Client: The target is 8-oxo-dGTP diphosphatase from Desulfatiglans, possibly one domain of it. The binder is a 75-residue helical minibinder. How does the starting design sit?
Target sequence: MNGRKPHYDVSAGILSEQGRILITRRPEGTHLEGLWEFPGGKQEAGETPEACLKREMMEELGIRVRLERPLATIDHAYASKSVTLHFFLCTREEGRPIARQGQAIRWVTVQELGALPFPPPDLKVIDILMNTFE
Starting binder sequence: MKFSDLTEEQRKQFLRLLKRAIDLYDKAGMPMTEEYIRAFSKHILVALGVSNRKEELEAIMEELPEILEEVKKVQ

Co-folded model of the target and the binder:
């Protein structure tokens, strides 16, 4: 084995309603407590980025979403792994968002996003959002 | 624009927000890089209503080394 780091594809959604974007935060007591995230998760084997996001939105929040368009694809290298993040603008078709995995849920303006800690690759998405919604 | 042009409340909130993020990342074993600190600092300045003009944000970021020394003093 050549010692290369594992690579993961992740899908995440930008769900905007009434000028606010849905974000989630890991529960207290976890390793990454206090970091905010856009809802989503790792792709499973054979899954397209789009199918992944739809599945994750249902599992995490109990909602069905329509993917409106790709927003950004971001590559990032961590010490132990590399990731490609596939961000989509989406709208909610059914359901009310309910935290099904113990995560905090918040609806925030784009301006409010700037004051919250996100993982490093998400800052690029926040840059895009600040330019898009101004 | 200079960091001293911010109101006292804006400076206090900026320093607290940046300190919290730095501490959070240190606790998680993922210390913030200088590049991340610079980007996040500009996001905070926008969030606090200090400026949304690229030139003004970049001018404040020229003071980042001095600002980071102030961050170390935050309780």
């Amino acid at each position: 084995m050549n010692g290369r780091k594992p690579h993961y594809d992740v899908s995440a959604g930008i769900l905007s309603e009434q000028g606010r974007i849905l974000i989630t935060r890991r529960p207290e007591g976890t390793h990454l407590e206090g970091l905010w995230e856009f809802p989503g998760g790792k792709q499973e084997a054979g899954e397209t980025p789009e199918a992944c996001l739809k599945r994750e939105m249902m599992e995490e929040l109990g909602i069905r979403v329509r993917l409106e368009r790709p927003l950004a694809t971001i590559d990032h290298a961590y010490a132990s792994k590399s990731v490609t993040l596939h961000f989509f603008l989406c709208t909610r078709e059914e359901g009310r968002p309910i935290a099904r995995q113990g995560q905090a849920i918040r609806w925030v303006t784009v301006q409010e996003l700037g004051a919250l800690p996100f993982p490093p690759p998400d800052l690029k998405v926040i840059d895009i959002l600040m330019n898009t919604f101004e | 624009m200079k960091f001293s042009d911010l109101t006292e409340e804006q400076r206090k909130q900026f320093l607290r927000l940046l300190k919290r993020a730095i501490d959070l990342y240190d606790k998680a074993g993922m210390p913030m890089t200088e590049e991340y600190i610079r980007a996040f600092s500009k996001h905070i300045l926008v969030a606090l209503g200090v400026s949304n003009r690229k030139e003004e944000l970049e001018a404040i970021m020229e003071e980042l080394p001095e600002i980071l020394e102030e961050v170390k003093k935050v309780q």

Consultant: Binder helices 1 and 2 make the interface. Helix 1 places Leu24 and Tyr25 by the target's Leu35 and the loop at Pro117 to Pro120. Helix 2 runs Tyr36, Phe40, His43, Val46 and Ala47 along the target's helical residues from Gln111 to Met130. Every structure and outcome here is a model's prediction; no experiment has tested any of them.

Client: The first swap is His43 to Leu. What does His43 do, and does Leu serve as well?

Consultant: His43, mid-helix 2, packs against the target's Gly114, Leu123, Ile126, Asp127 and Met130. The swap is predicted to destabilize the complex severely, and the model no longer places the binder with confidence. Leu is similarly bulky but nonpolar, so a likely reason is that it suits the surroundings of acidic Asp127 poorly. The starting design stays the reference.

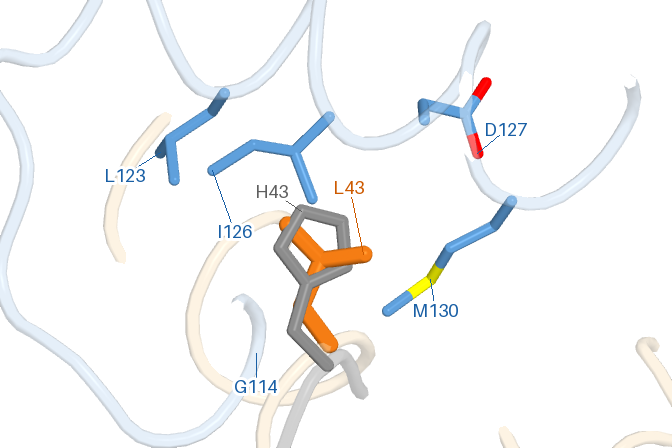
Close-up of His43 to Leu, old side chain gray, new one orange, and the target's Gly114, Leu123, Ile126, Asp127 and Met130 blue. The close-ups each come from a single predicted structure, whose polar contacts are dashed; the text goes by what most predictions agree on, which may be fewer bonds.

Client: Next, one position along: Ile44 to Lys.

Consultant: Ile44 only grazes the target's Gly114. Even so, predicted binding is far weaker, again without a trustworthy pose. Lys brings a long, charged side chain where a nonpolar one sat, which probably costs more than the slight contact suggests. The reference is unchanged.

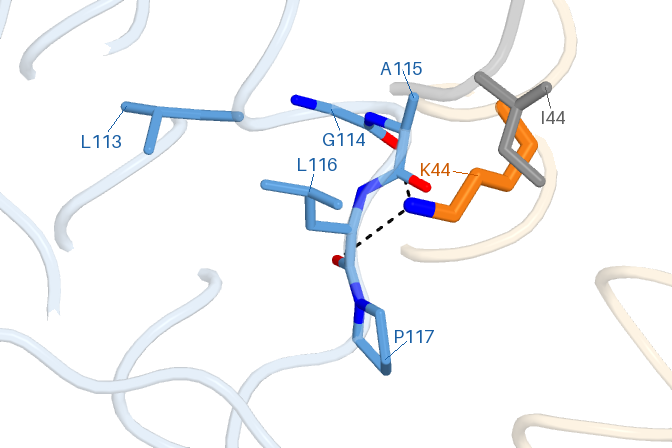
Close-up of Ile44 to Lys, with the target's Leu113, Gly114, Ala115, Leu116 and Pro117.

Client: Now a pair: Leu24 to His and Phe40 to Tyr.

Consultant: In helix 1, Leu24 packs on target Leu35 and Pro117. In helix 2, Phe40 covers Ala115, Leu116, Pro117 and Leu123. Together the swaps have a strongly negative predicted effect, and no reliable interface remains to inspect. Both add polarity to greasy contacts, a plausible cause, but the pair cannot show which swap does the harm. The reference holds.

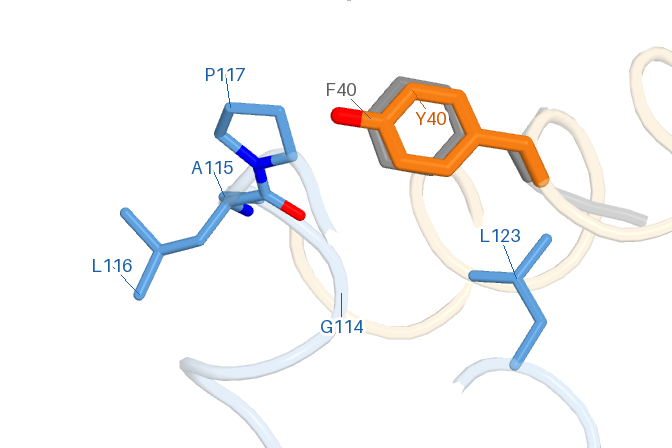
Close-up of Phe40 to Tyr, with the target's Gly114, Ala115, Leu116, Pro117 and Leu123.

Client: The next pair is Asp23 to Glu and Tyr36 to Phe. Doesn't Tyr36 hold a hydrogen bond?

Consultant: It does: its side chain bonds to the backbone of target Phe118, while its ring packs on Pro120 and Leu123. Asp23, in helix 1, has no steady target contact. This version is predicted to bind better and becomes the reference. Phe36 loses the hydrogen bond but keeps both packing contacts, so a purely nonpolar ring may suit Pro120 and Leu123. Glu23 still touches nothing steadily, though its share in the gain is untested.

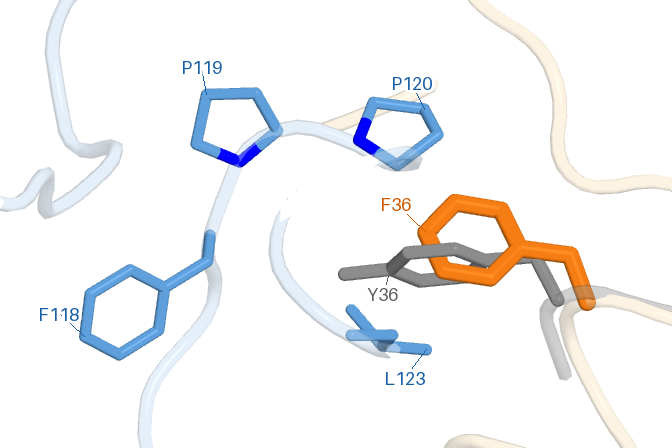
Close-up of Tyr36 to Phe, with the target's Phe118, Pro119, Pro120 and Leu123.

Client: On that reference, Arg20 to Ile and Tyr25 to Leu.

Consultant: Arg20 has no steady target contact. Tyr25 packs on the target's Leu35, Pro117 and Phe118, and its side chain hydrogen-bonds to Phe118's backbone. Predicted affinity falls, and the reference stays. Leu25 keeps only Leu35. Lacking both ring and hydroxyl, it probably cannot replace Tyr, though the Arg20 swap may contribute.

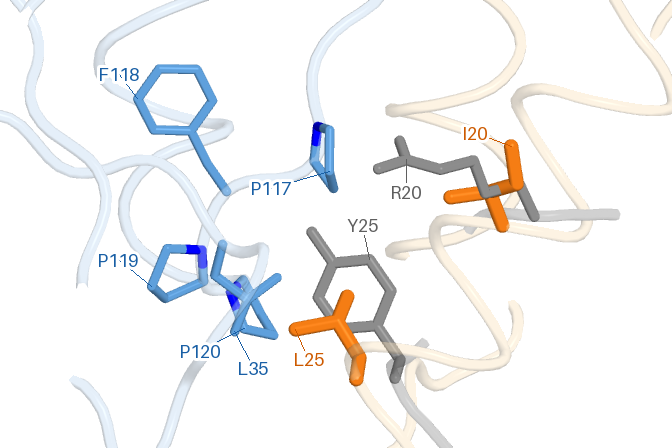
Close-up of Tyr25 to Leu and Arg20 to Ile, with the target's Leu35, Pro117, Phe118, Pro119 and Pro120.

Client: What about Leu24 to Tyr with Val46 to Arg?

Consultant: Leu24 packs on target Gly34, Leu35 and Pro117. Val46, in helix 2, packs on Met130, and its backbone hydrogen-bonds to Gln111. The double swap is predicted to bind much worse, with no dependable pose, so it is dropped. Both new side chains are larger and more polar, which may be too much for these contacts; the blame cannot be divided.

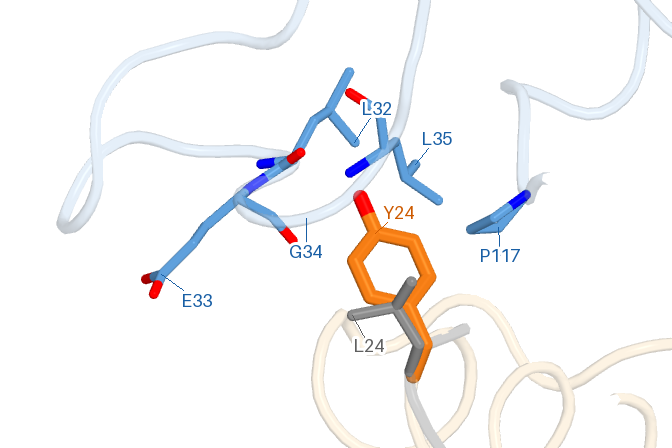
Close-up of Leu24 to Tyr, laid onto the earlier design's pose, with the target's Leu32, Glu33, Gly34, Leu35 and Pro117.

Client: Gly49 to Asn, in the loop after helix 2?

Consultant: Gly49 makes only marginal contact with target Gln111. Predicted binding is essentially level, and the reference is kept. Asn49 does form a hydrogen bond with Gln111, but one polar contact at the edge apparently adds little overall.

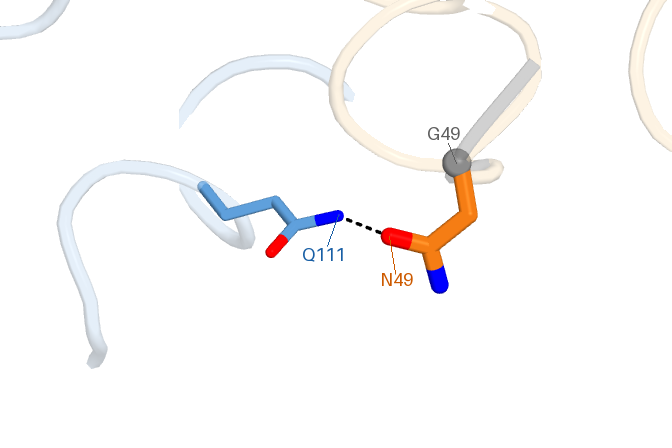
Close-up of Gly49 to Asn, with the target's Gln111.

Client: Back to position 40: Phe40 to His, together with Ile67 to Val.

Consultant: Phe40 now packs on the target's Leu116 and Pro117; Ile67, in helix 3, has no steady target contact. The predicted effect is positive, and this pair is carried forward as the reference. His40 touches Gly114, Leu116, Pro117 and Leu123 only lightly, while Leu17 gains Ala115, Phe36 gains His76, and the backbones of Ile44 and target Gly114 pair. The smaller His ring may let neighbors settle closer, but the part played by Val67 is unknown.

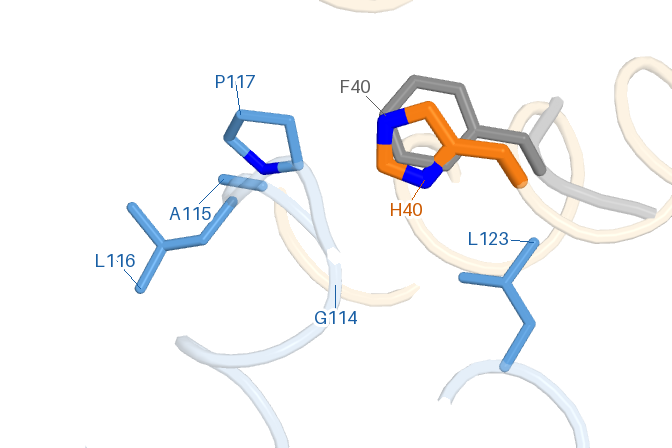
Close-up of Phe40 to His, with the target's Gly114, Ala115, Leu116, Pro117 and Leu123.

Client: Then Ile44 to Val and Ala47 to Val, both in helix 2.

Consultant: Ile44 has that backbone pairing with Gly114, and Ala47 packs on target Gly114 and Ala115. The swaps are predicted to destabilize the complex badly, so the reference stands. Val47 keeps its two contacts, but Val44 merely brushes Gly114 and Ala115, and the backbone bonds from Ile44 and from Val46 to Gln111 disappear. Extra bulk at 47 may push the helix away, though the two swaps are not separated.

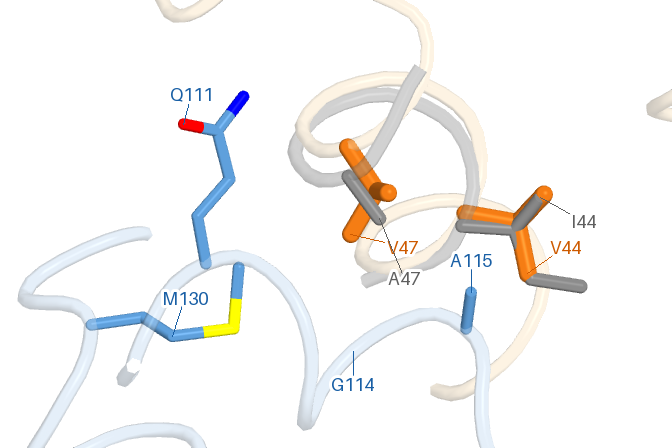
Close-up of Ala47 to Val and Ile44 to Val, with the target's Gln111, Gly114, Ala115 and Met130.

Client: Would a bigger ring help? Phe36 to Trp, with Ala28 to Ser.

Consultant: Phe36 packs on target His76, Pro120 and Leu123; Ala28, late in helix 1, hydrogen-bonds to target His31 through its backbone. Predicted affinity barely moves, and the reference remains. Trp36 keeps His76 and Pro120 but loses Leu123, while Ser28 is left with faint contact to His31 and Leu32. Another large aromatic seems acceptable at 36, without an advantage.

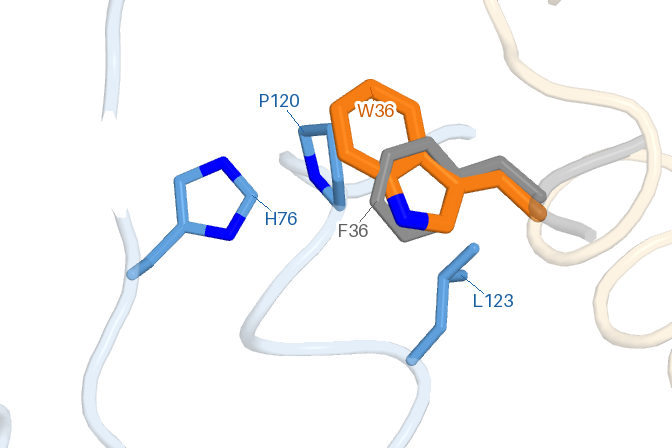
Close-up of Phe36 to Trp, with the target's His76, Pro120 and Leu123.

Client: Next, Lys at two positions: Ala28 to Lys and His43 to Lys.

Consultant: Ala28 has the backbone bond to His31. His43 packs on target Gly114, Leu123, Ile126 and Met130 and hydrogen-bonds to Asp127. Predicted binding is far weaker and the pose is lost, so neither swap is kept. A positive charge near Asp127 might look attractive, but Lys is long and flexible and may not replace a compact ring. The Ala28 swap could also be responsible.

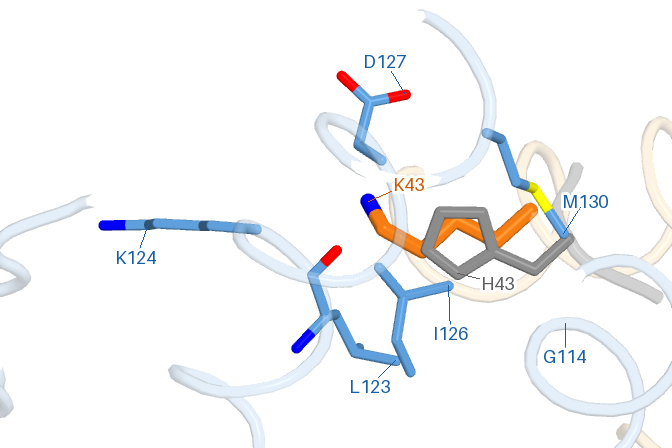
Close-up of His43 to Lys, with the target's Gly114, Leu123, Lys124, Ile126, Asp127 and Met130.

Client: And Ala47 to Leu, on its own?

Consultant: Ala47 packs closely on target Gly114 and Ala115. Leu there is predicted to bind far worse, with no confident placement, and the reference does not change. Since this swap stands alone, the loss belongs to position 47; the likeliest reason is that Leu is too large for the space.

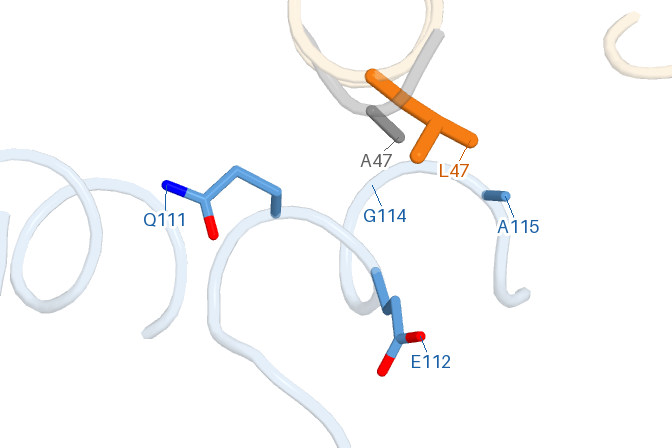
Close-up of Ala47 to Leu, with the target's Gln111, Glu112, Gly114 and Ala115.

Client: Glu56 to Met is in helix 3. Does that reach the target?

Consultant: Neither residue has a steady target contact. Still, the swap is predicted to stabilize the complex, and it becomes the reference. Elsewhere, Ala39 and His40 now pack on target Leu123, and Lys42 forms a salt bridge with Asp127; Tyr25 loses its packing on Phe118, and Ile44 its backbone pairing. The gain is from this swap alone, but the contacts do not explain how it arises.

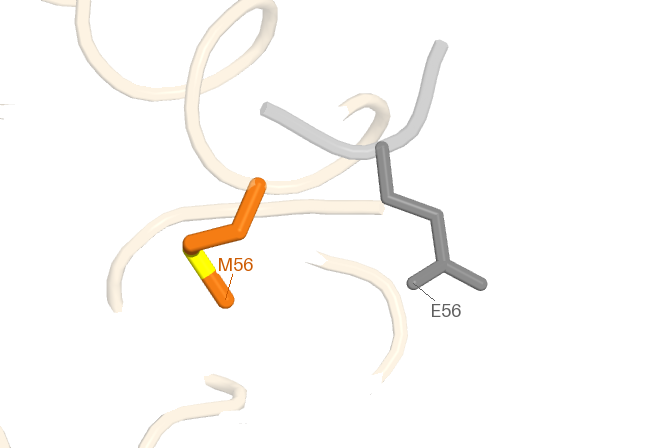
Close-up of Glu56 to Met, with the old binder laid onto the new pose and no target residue near enough to draw.

Client: Leu17 to Phe with Ala47 to Ser?

Consultant: Leu17, in helix 1, packs on target Ala115; Ala47 packs on Gly114 and Ala115. The prediction is roughly neutral, so the reference is retained. Phe17 and Ser47 keep those contacts, and the backbone at 47 adds a hydrogen bond to Gln111. Ser is nearly as small as Ala, which probably explains why it is tolerated.

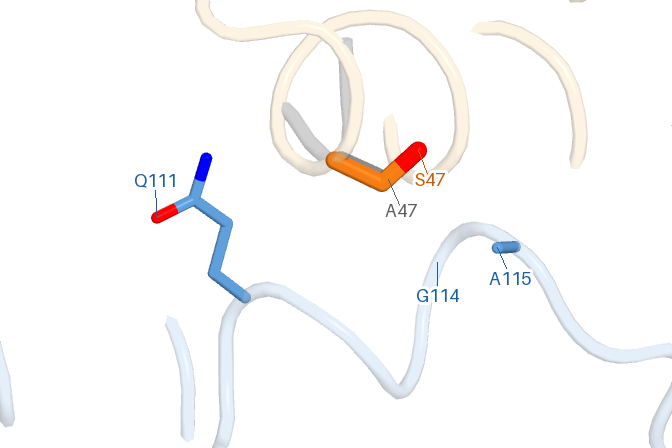
Close-up of Ala47 to Ser, with the target's Gln111, Gly114 and Ala115.

Client: Now Leu17 to Ala and His43 to Asn.

Consultant: Leu17 has its Ala115 contact, and His43 its packing plus the bond to Asp127. Predicted affinity falls, though the pose survives; the reference stays. Ala17 scarcely meets Ala115, and Asn43 keeps Gly114 and Met130 but loses Leu123, Ile126 and Asp127. A new hydrogen bond from His40 to Phe118's backbone and the returning Ile44 pairing do not make up for it. Both new side chains are smaller, so lost packing is a fair inference, shared between them.

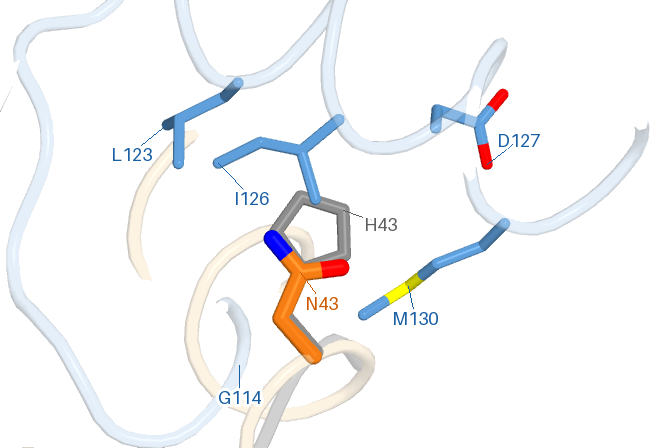
Close-up of His43 to Asn, with the target's Gly114, Leu123, Ile126, Asp127 and Met130.

Client: Leu17 to Phe again, this time with Arg20 to Glu.

Consultant: Leu17 packs on Ala115, while Arg20 lightly touches target Pro117. Predicted binding is about unchanged, and the reference is not replaced. Phe17 still packs on Ala115 and Glu20 now packs on Pro117. Position 17 seems to accept either large nonpolar side chain.

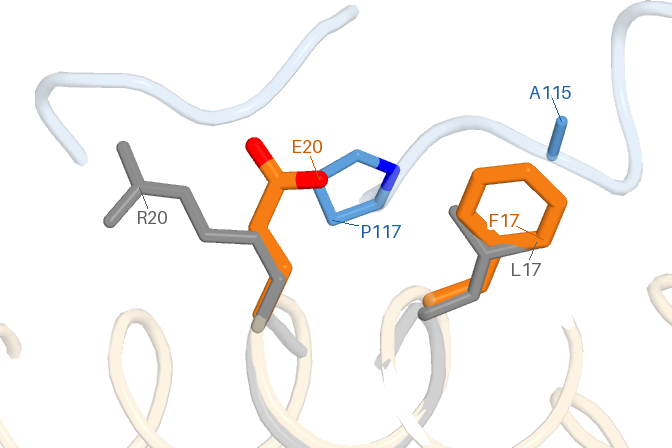
Close-up of Leu17 to Phe and Arg20 to Glu, with the target's Ala115 and Pro117.

Client: Lys27 to Met would remove a charge. Does that matter?

Consultant: Lys27, in helix 1, packs on target Glu33 and forms a salt bridge with it. The predicted effect is close to nil, so the reference stays. Met27 still packs on Glu33, which suggests that the salt bridge contributes little on balance.

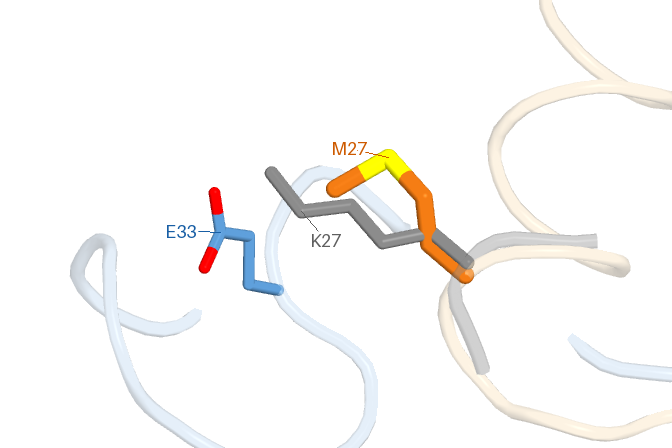
Close-up of Lys27 to Met, with the target's Glu33.

Client: And His43 to Glu with Val46 to Ala?

Consultant: His43 has its packing and its bond to Asp127; Val46 packs on target Gln111 and Met130. The pair is predicted to destabilize the complex drastically, leaving no credible pose, and the reference survives. Glu43 would put a negative charge near acidic Asp127, a likely source of repulsion, though the smaller Ala46 may also cost something.

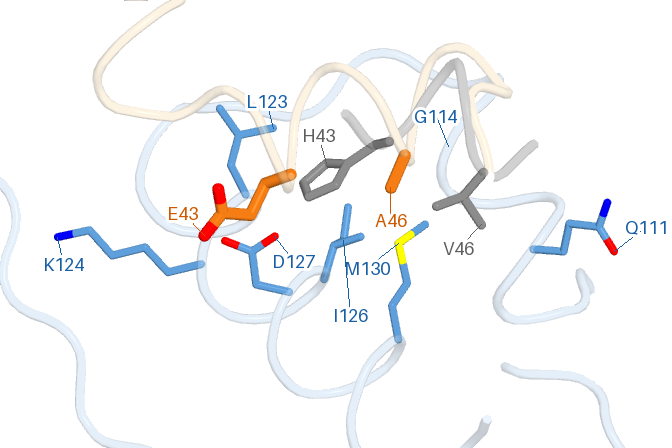
Close-up of His43 to Glu and Val46 to Ala, laid onto the earlier design's pose, with the target's Gln111, Gly114, Leu123, Lys124, Ile126, Asp127 and Met130.

Client: So which design finishes as the best?

Consultant: The one that took in Glu56 to Met. It also carries Asp23 to Glu, Tyr36 to Phe, Phe40 to His and Ile67 to Val, and is predicted to bind far better than the starting design.
Final binder sequence: MKFSDLTEEQRKQFLRLLKRAIELYDKAGMPMTEEFIRAHSKHILVALGVSNRKEMLEAIMEELPEVLEEVKKVQ

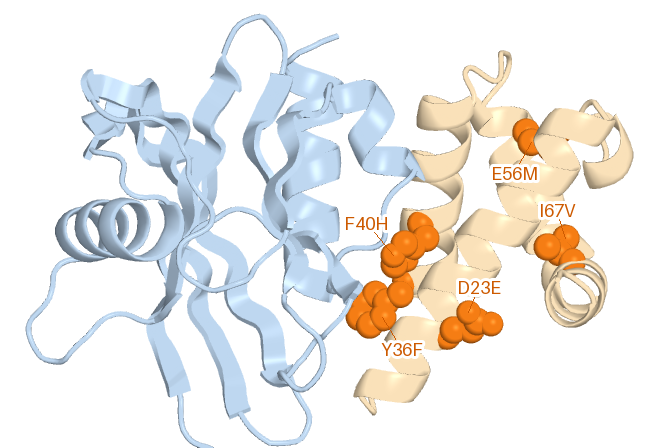
The whole final complex, target pale blue and binder pale orange, with the side chains that differ from the start as orange spheres.

Client: What does this target want from a binder?

Consultant: The predictions favor His at 43, packed among Gly114, Leu123, Ile126 and Met130 and bonded to Asp127. Leu alone fails there, and Lys, Asn and Glu all lose in pairs. They favor a small residue at 47, against Gly114 and Ala115: Ser is tolerated, Leu is not, and Val fails alongside a second swap. Position 44 should avoid Lys.

At 36, a large aromatic suits Pro120, with Phe the best supported. Position 17 takes Leu or Phe against Ala115. Leu24 and Tyr25 are worth keeping by Leu35 and the Pro117 to Pro120 loop, and Val46 by Met130, though their replacements were tried only in pairs. At 40, His looks better than Phe, with the same caution. Edge contacts at 27 and 49 matter little in the predictions, while Met56 shows that a position away from the target can still count.